# Fitting a minibinder to lumazine synthase

An arginine in a loop just beyond a helix marked this site on bacterial 6,7-dimethyl-8-ribityllumazine synthase, offering both a positive charge and a long side chain to lean against. A script made changes to an 80-residue minibinder directed at this surface. Every structure and outcome here reflects a computer's prediction of the interface, and none was measured in a laboratory.

Target sequence: MAGRAPKLRRTARSAGPPRFAIIAARFNERITQRLVAGALGALRAARLAPDAIEVHWVPGSFELPQAAGHLAATGRFAGIVCVGVVIRGQTPHFEYIAREAASGIRQVALESGVPATFGVITALTEEQAWARAGGEVGNRGEEAAEAALQMAEWVRSIQNGGAAGRSSVRLSRSPAAERASRGHVRLDQATRGTRRPLGPRSK

Starting binder: NEELRKKFEKAAKKFKRDFRRALEAEEDDDSDDDEEEAARKKLGRAFAALNSLYFEIKEEEGLEDDIEEFKEMYRAFMNW

Structure prediction before any mutation:
Amino acid sequence: MAGRAPKLRRTARSAGPPRFAIIAARFNERITQRLVAGALGALRAARLAPDAIEVHWVPGSFELPQAAGHLAATGRFAGIVCVGVVIRGQTPHFEYIAREAASGIRQVALESGVPATFGVITALTEEQAWARAGGEVGNRGEEAAEAALQMAEWVRSIQNGGAAGRSSVRLSRSPAAERASRGHVRLDQATRGTRRPLGPRSK
Amino acid sequence: NEELRKKFEKAAKKFKRDFRRALEAEEDDDSDDDEEEAARKKLGRAFAALNSLYFEIKEEEGLEDDIEEFKEMYRAFMNW
């Protein structure tokens, strides 16, 4: 199952398409807005419906874990993308804030079972922060959203594997495994247990 | 601001090209999944760049036409 960036797929028992939240820290808002843009770009590139993406703003990176905890507790989200910017010299305890945000977001993910990813820039200079918000280094918001998509798909796959084992089982194998398997089972006959949502008509 | 307008026009042109290519990859039954995914990711990054420039242009007078063009592209990407 490795090797491809996953397309997120709905299960037949889902109430609707998978939903994602982006939580953005308003501190350093101009840079954080680029992280939100990167995350939104990644989620839409995976063809999440526009009404399945929520953006929530909080004052700073220290508030990211509690917002993630509240959103996870609703049960509405398949993944949560936390973004923010912490730059040395803007607060006397910037390393502490970044560490507590990372630890708190991790705790939310472990306790709730909802993937919550860490897209917070911690930088020594504003120039370094811009470089990681769509500059030469990349976009931390895009990266965090891609990780959230992958973790949400992984969680879904292990939950469906348990459910599939109790009801109707349809096996899906790689092409190499299909060539090595029995001659009457082919990958193209494996059911597509999920289908990616049909996107709205593009222009 | 002429410099900002030129940056936006360049980003808009790139977004439109990447959007067209992503649509073509989806319609081509012969394209493989890796080519489709690469086209979609390129489009997502072009959108991120364009959206970031919008926050700069929305504060500037005289760029109302560019703002309206952005809104069209935003709707296209969000409803794609």
């Amino acid at each position: 199952m490795a090797g491809r960036a996953p397309k997120l797929r709905r299960t037949a028992r889902s109430a609707g398409p998978p939903r994602f939240a982006i939580i953005a820290a308003r501190f350093n808002e101009r840079i954080t807005q680029r992280l939100v843009a990167g995350a939104l770009g990644a989620l839409r590139a995976a063809r999440l419906a526009p009404d399945a993406i929520e953006v929530h703003w909080v004052p700073g990176s220290f508030e990211l874990p509690q917002a993630a905890g509240h959103l996870a507790a609703t049960g509405r989200f398949a993944g949560i993308v936390c973004v923010g910017v912490v730059i040395r010299g803007q607060t006397p305890h910037f390393e502490y804030i970044a560490r507590e945000a990372a630890s708190g977001i991790r705790q939310v993910a472990l306790e709730s079972g909802v993937p919550a990813t860490f897209g917070v820039i911690t930088a020594l200079t504003e120039e370094q922060a811009w470089a990681r918000a769509g500059g030469e280094v990349g976009n931390r918001g895009e990266e965090a959203a891609e990780a959230a998509l992958q973790m949400a798909e992984w969680v879904r796959s292990i939950q469906n594997g348990g459910a599939a084992g109790r009801s109707s089982v349809r096996l899906s194998r790689s092409p190499a495994a299909e060539r090595a398997s029995r001659g009457h089972v082919r990958l193209d006959q494996a059911t597509r247990g999920t289908r990616r949502p049909l996107g709205p008509r593009s222009k | 601001n002429e410099e900002l307008r030129k940056k936006f026009e360049k980003a808009a042109k790139k977004f439109k090209r990447d959007f067209r290519r992503a649509l073509e990859a989806e319609e081509d039954d012969d394209s493989d999944d890796d080519e489709e995914e690469a086209a979609r990711k390129k489009l997502g990054r072009a959108f991120a760049a364009l959206n970031s420039l919008y926050f700069e242009i929305k504060e500037e007078e005289g760029l109302e036409d560019d703002i309206e063009e952005f809104k069209e592209m935003y709707r296209a990407f969000m409803n794609w």

At the start, that arginine, target R47, formed a salt bridge with binder E26 and touched binder R40 and W80. The binder's second helix ran past target A37 toward Q33 and R34, while its third covered target G41 and R44. Each step was compared with the parent sequence, meaning the best design up to then.

## 1. Position 56

Changing E to D at position 56 was predicted to be highly advantageous and was carried forward. Both acids, on the second helix, formed a salt bridge with target R34, and binder K71 gained contact with target L187. The shorter aspartate may have held the charge pair with less freedom of movement, though the contacts hardly explained so large a gain.

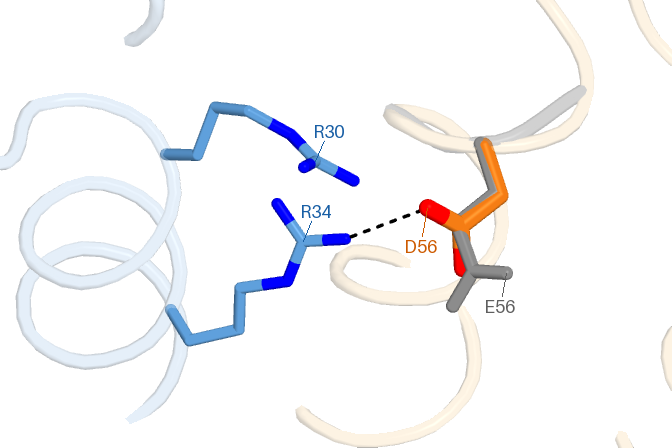
E to D at position 56 near target R30 and R34, with the old binder overlaid on the new pose, the old side chain gray, the new one orange and target residues blue. Only one of the repeated predictions is pictured each time, with dashes for its possible hydrogen bonds; the text follows the consensus of the predictions, so the two can differ.

## 2. Positions 21 and 55

Together, R to E at position 21 and F to L at position 55 came out ahead in the prediction, and both joined the parent sequence. Position 21, on the first helix, made no lasting target contact either way. L55 touched target Q33, R34 and T191, as phenylalanine had, while binder S52 traded packing against R34 for a hydrogen bond. Leucine may have fitted more easily, or the added negative charge may have suited an arginine-rich target; neither change was tested alone.

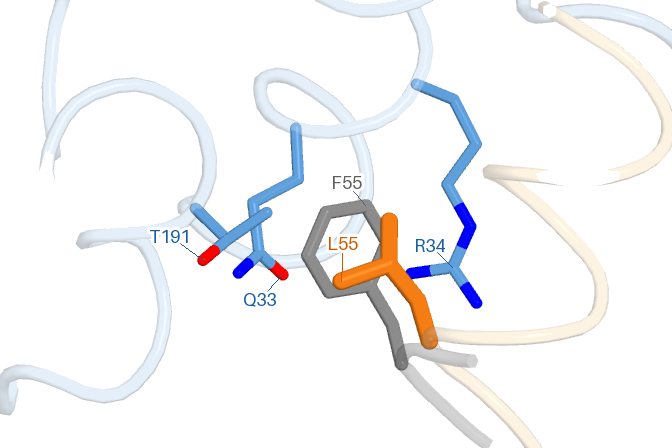
F to L at position 55, with target Q33, R34 and T191.

## 3. Position 26

The change from E to Y at position 26 ranked far lower. On the first helix, tyrosine replaced the salt bridge to target R47 with packing against R47 and R173 and a hydrogen bond to R173. The binder moved, and its R40 lost contact with R47. A neutral ring was apparently a poor substitute for the opposite charge.

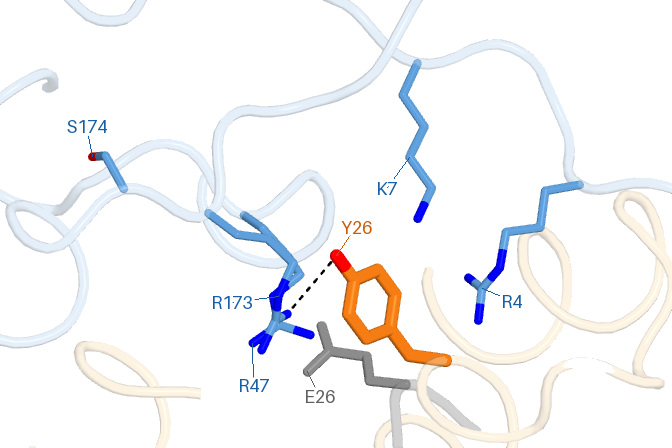
E to Y at position 26, with target R47, R173 and S174.

## 4. Positions 26 and 77

Combining E to Y at position 26 with F to W at position 77 was computed to be strongly unfavorable. The binder could not be placed reliably. Tryptophan might have crowded target G41 and R44, where F77 had rested, but the tyrosine had already been damaging alone.

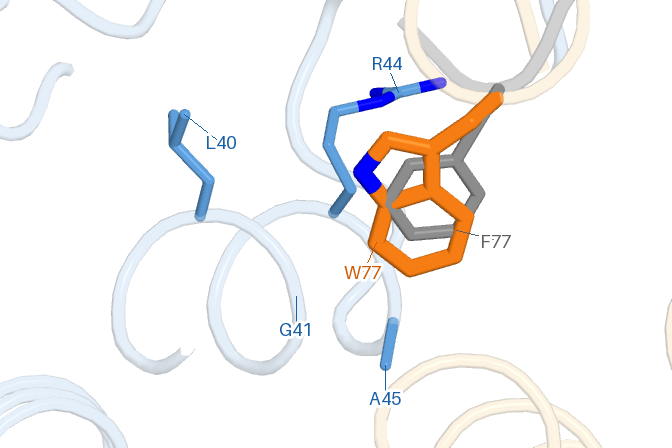
F to W at position 77 beside target G41 and R44, with the variant overlaid on the earlier pose.

## 5. Position 77

On its own, S in place of F at position 77 came out far behind. This third-helix residue kept its backbone hydrogen bond to target R44 but lost its packing against G41 and R44, and the binder shifted. Glycine leaves a shallow space on a helix surface, which phenylalanine could probably cover and serine could not.

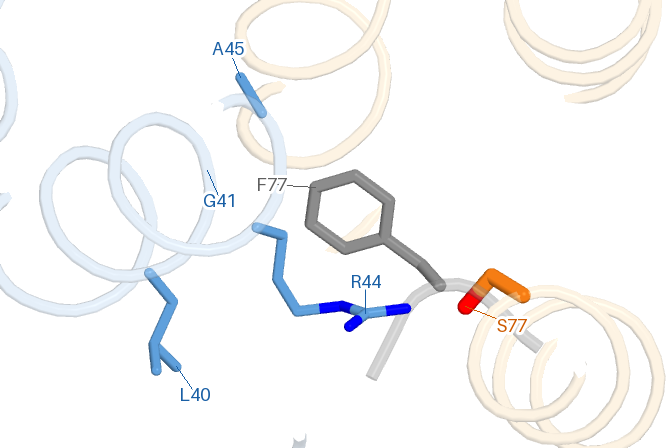
F to S at position 77, with target L40, G41, R44 and A45.

## 6. Position 52

Changing S to F at position 52 ranked lower. Serine, on the second helix, had hydrogen-bonded to target R34, whereas the ring lay against target R34, A37 and G134. The binder moved, its L55 left R34, and its D56 lost the salt bridge. The added bulk seemed to disrupt the arrangement around that arginine.

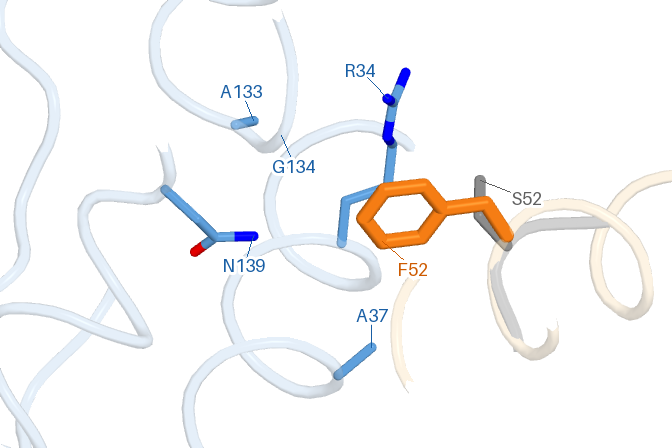
S to F at position 52 near target R34, A37 and G134, with the old binder overlaid on the new pose.

## 7. Position 37

The change from E to N at position 37 was predicted to be tolerated, ranking about level, and was not kept. Neither side chain on the second helix engaged the target consistently, which probably made the charge dispensable. The binder shifted and its M78 reached target H184, without evident benefit.

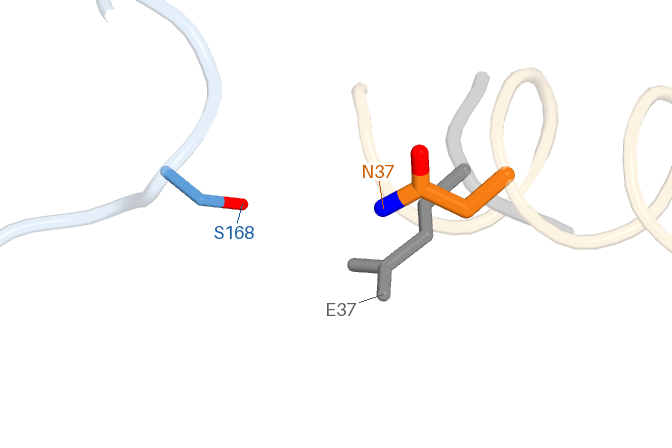
E to N at position 37, with target S168.

## 8. Positions 47 and 55

Pairing F to L at position 47 with L to M at position 55 was predicted to be severely damaging. No dependable arrangement of the complex emerged. In the parent sequence, binder F47 had covered target G41, and L55 had met target Q33, R34 and T191. Either the lost ring or the more flexible methionine could have loosened the second helix's fit.

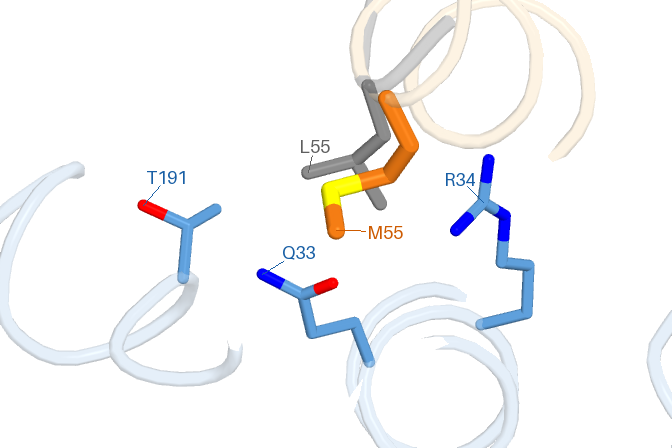
L to M at position 55 beside target Q33, R34 and T191, with the variant overlaid on the earlier pose.

## 9. Positions 26 and 80

With E to Y at position 26 and W to T at position 80, the design ranked far lower. Its position on the target became uncertain. The changes removed both the acid and the terminal ring that had met target R47. Since the tyrosine was costly alone, threonine's share remained unknown.

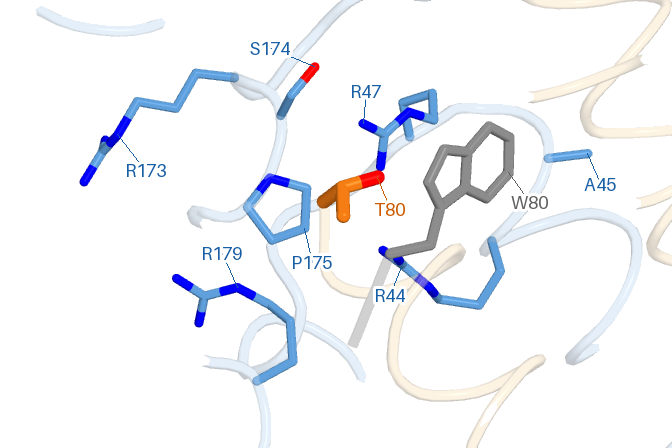
W to T at position 80 near target R44, A45 and R47, with the variant overlaid on the earlier pose.

## 10. Position 77

Changing F to H at position 77 was computed to be very unfavorable. The prediction did not settle on a trustworthy complex. Histidine retained a ring, but a smaller, more polar one. Like serine, it probably made a poor cover for target G41 and the hydrocarbon stem of R44.

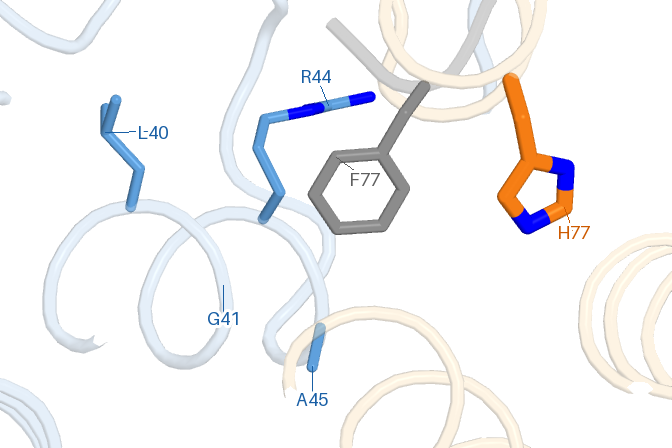
F to H at position 77 beside target G41 and R44, with the variant overlaid on the earlier pose.

## 11. Positions 48 and 77

The pair A to N at position 48 and F to Y at position 77 came out far behind. The binder's placement was again unreliable. A48 had only grazed target A37 and G38, and F77 had rested on target G41 and R44. Each change added a polar group that may have been hard to bury, but their effects were not separated.

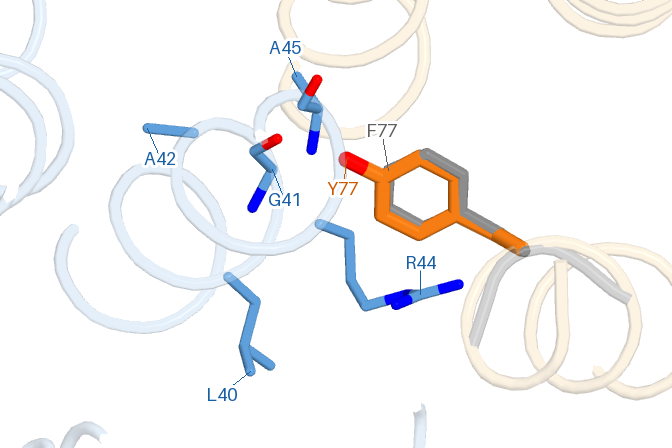
F to Y at position 77 near target G41, A42 and R44, with the variant overlaid on the earlier pose.

## 12. Positions 36 and 47

Changing E to W at position 36 and F to M at position 47 was predicted to be highly damaging. No credible complex resulted. On the second helix, E36 had lacked a regular partner, whereas F47 had touched target G41. As in step 8, suspicion fell on losing that ring, although a second change again clouded the inference.

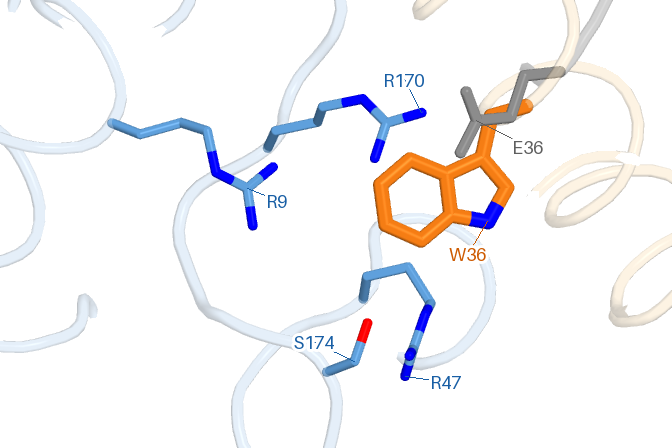
E to W at position 36 near target R47 and R170, with the variant overlaid on the earlier pose.

## 13. Position 80

The design with W to Y at position 80 ranked lower. The binder shifted, and its last residue kept the backbone hydrogen bond to target R44 but lost the one to R47. Tyrosine touched target R44, A45 and R47 and hydrogen-bonded to the A45 backbone. Even so, tryptophan's broader face may have suited R47 better.

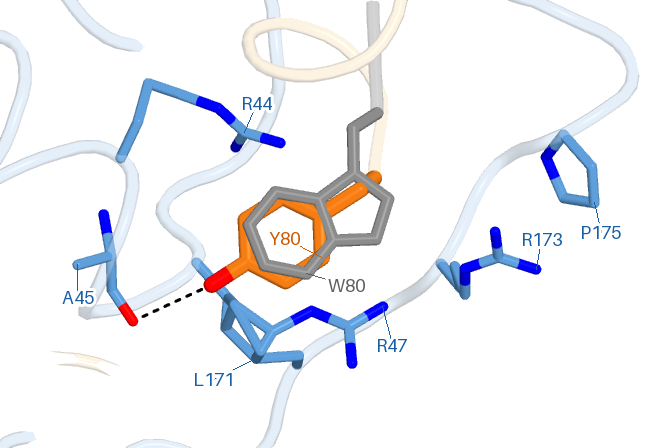
W to Y at position 80, with target R44, A45 and R47.

## 14. Positions 40 and 58

Together, R to K at position 40 and K to P at position 58 were computed to be unfavorable. In a shifted complex, K40 still touched target A45 but lost arginine's hydrogen bond to that backbone and brought its positive charge near target R47. Position 58 stayed clear of the target, yet proline could have distorted the second helix. Either change might have been responsible.

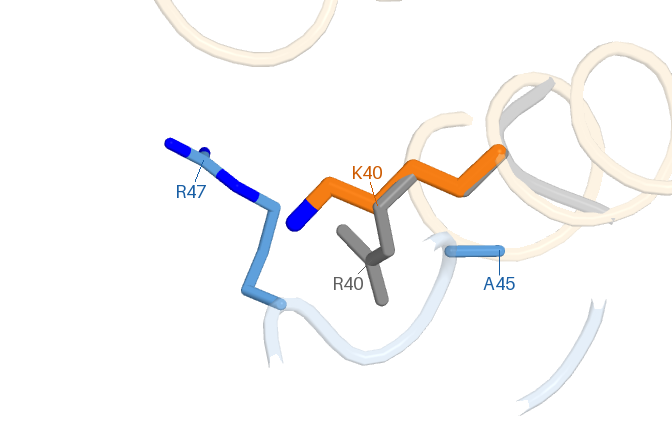
R to K at position 40 near target A45 and R47, with the old binder overlaid on the new pose.

## 15. Position 80

Changing W to A at position 80 came out far behind, leaving the binder without a well-defined placement. Alanine could still offer backbone hydrogen bonds but had no ring to lay against target R47. Alongside tyrosine's milder loss, this suggested that a broad aromatic surface mattered here.

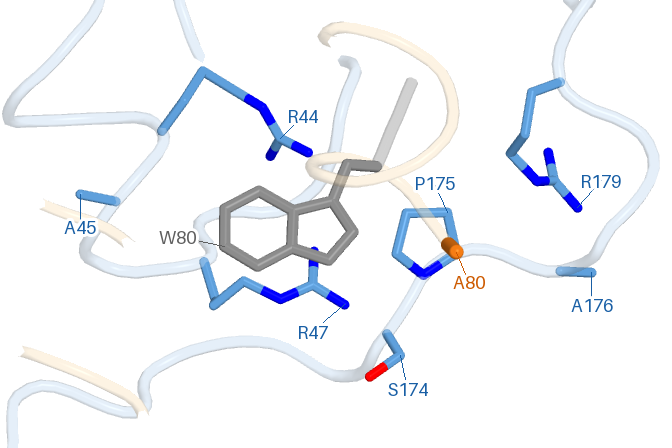
W to A at position 80 near target R44, A45 and R47, with the variant overlaid on the earlier pose.

## 16. Positions 48 and 54

The combination of A to F at position 48 and Y to F at position 54 ranked lower. On the second helix, F48 extended alanine's faint contact into packing against target A37, G38, N139 and E142. F54 met target L187 as tyrosine had. Crowding or the missing hydroxyl might have hurt, but the contacts did not explain the decline.

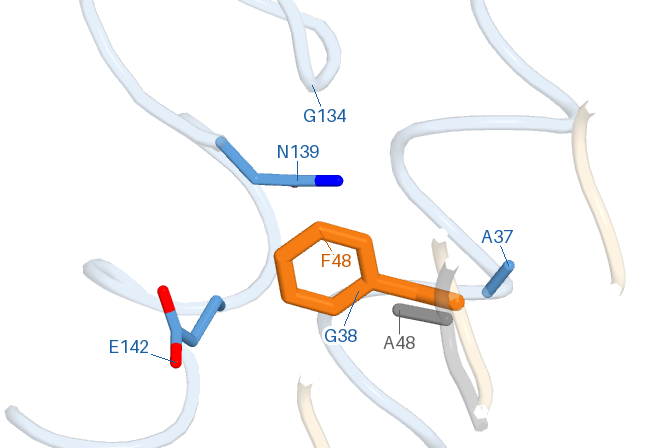
A to F at position 48, with target A37, G38, N139 and E142.

## 17. Position 40

Changing R to Y at position 40 was predicted to be tolerated, with about the same rank, and was not carried forward. Tyrosine preserved packing against target A45 and R47. The hydrogen bond to the A45 backbone disappeared, as did one between binder S52 and target R34. Removing a positive charge near target R170 may have offset those losses.

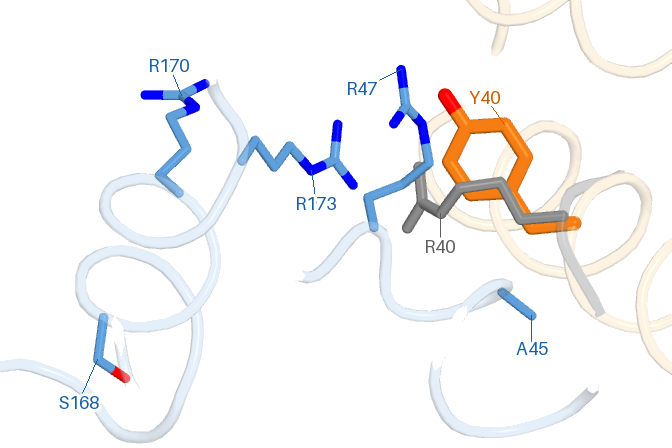
R to Y at position 40, with target A45, R47 and R170.

## 18. Positions 44 and 79

The pair G to M at position 44 and N to Q at position 79 was computed to be strongly unfavorable. The complex could not be modelled with confidence. Binder G44, on the second helix, had just brushed target G41 and A45, while N79, on the third, had skimmed target R44, P50 and H184. Methionine may have found no room between the helices, though glutamine's part was not isolated.

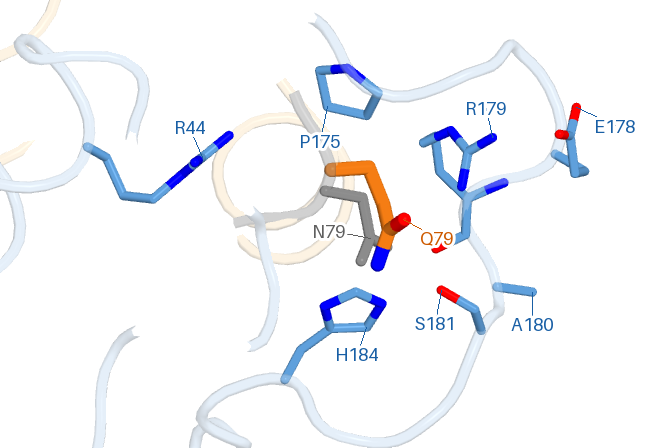
N to Q at position 79 near target R44 and H184, with the variant overlaid on the earlier pose.

## What the target wanted

The best design came from step 2, carrying E to D at position 56, R to E at position 21 and F to L at position 55. It ranked far higher than the start, and its interface was predicted with confidence.

Final binder: NEELRKKFEKAAKKFKRDFREALEAEEDDDSDDDEEEAARKKLGRAFAALNSLYLDIKEEEGLEDDIEEFKEMYRAFMNW

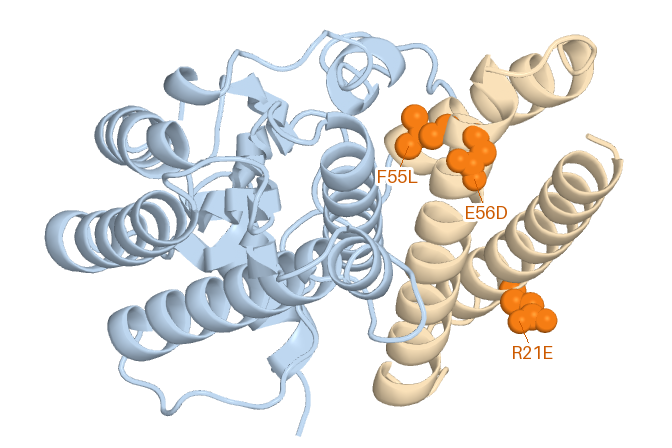
The final complex, with the target pale blue, the binder pale orange and side chains differing from the start as orange spheres.

The predictions favored acids facing the target's arginines: binder D56 at R34 and E26 at R47. Small, polar binder S52 supported the first pairing, with L55 packed alongside. Binder W80 supplied a broad ring at the second, where position 40 accepted arginine or tyrosine.

Over target G41, the predictions favored phenylalanine at binder position 77 and, less certainly, at 47. Binder R45 paired with target E142, and binder Y54, F70, K71 and Y74 gathered around target L187, although none of these was changed alone.

The changes to avoid, by these predictions, were losing the acid at binder position 26, putting a smaller or polar residue at 77, shrinking 80 and adding bulk at 52. Larger residues at binder positions 44 and 48 were also suspect, on the weaker evidence of paired changes.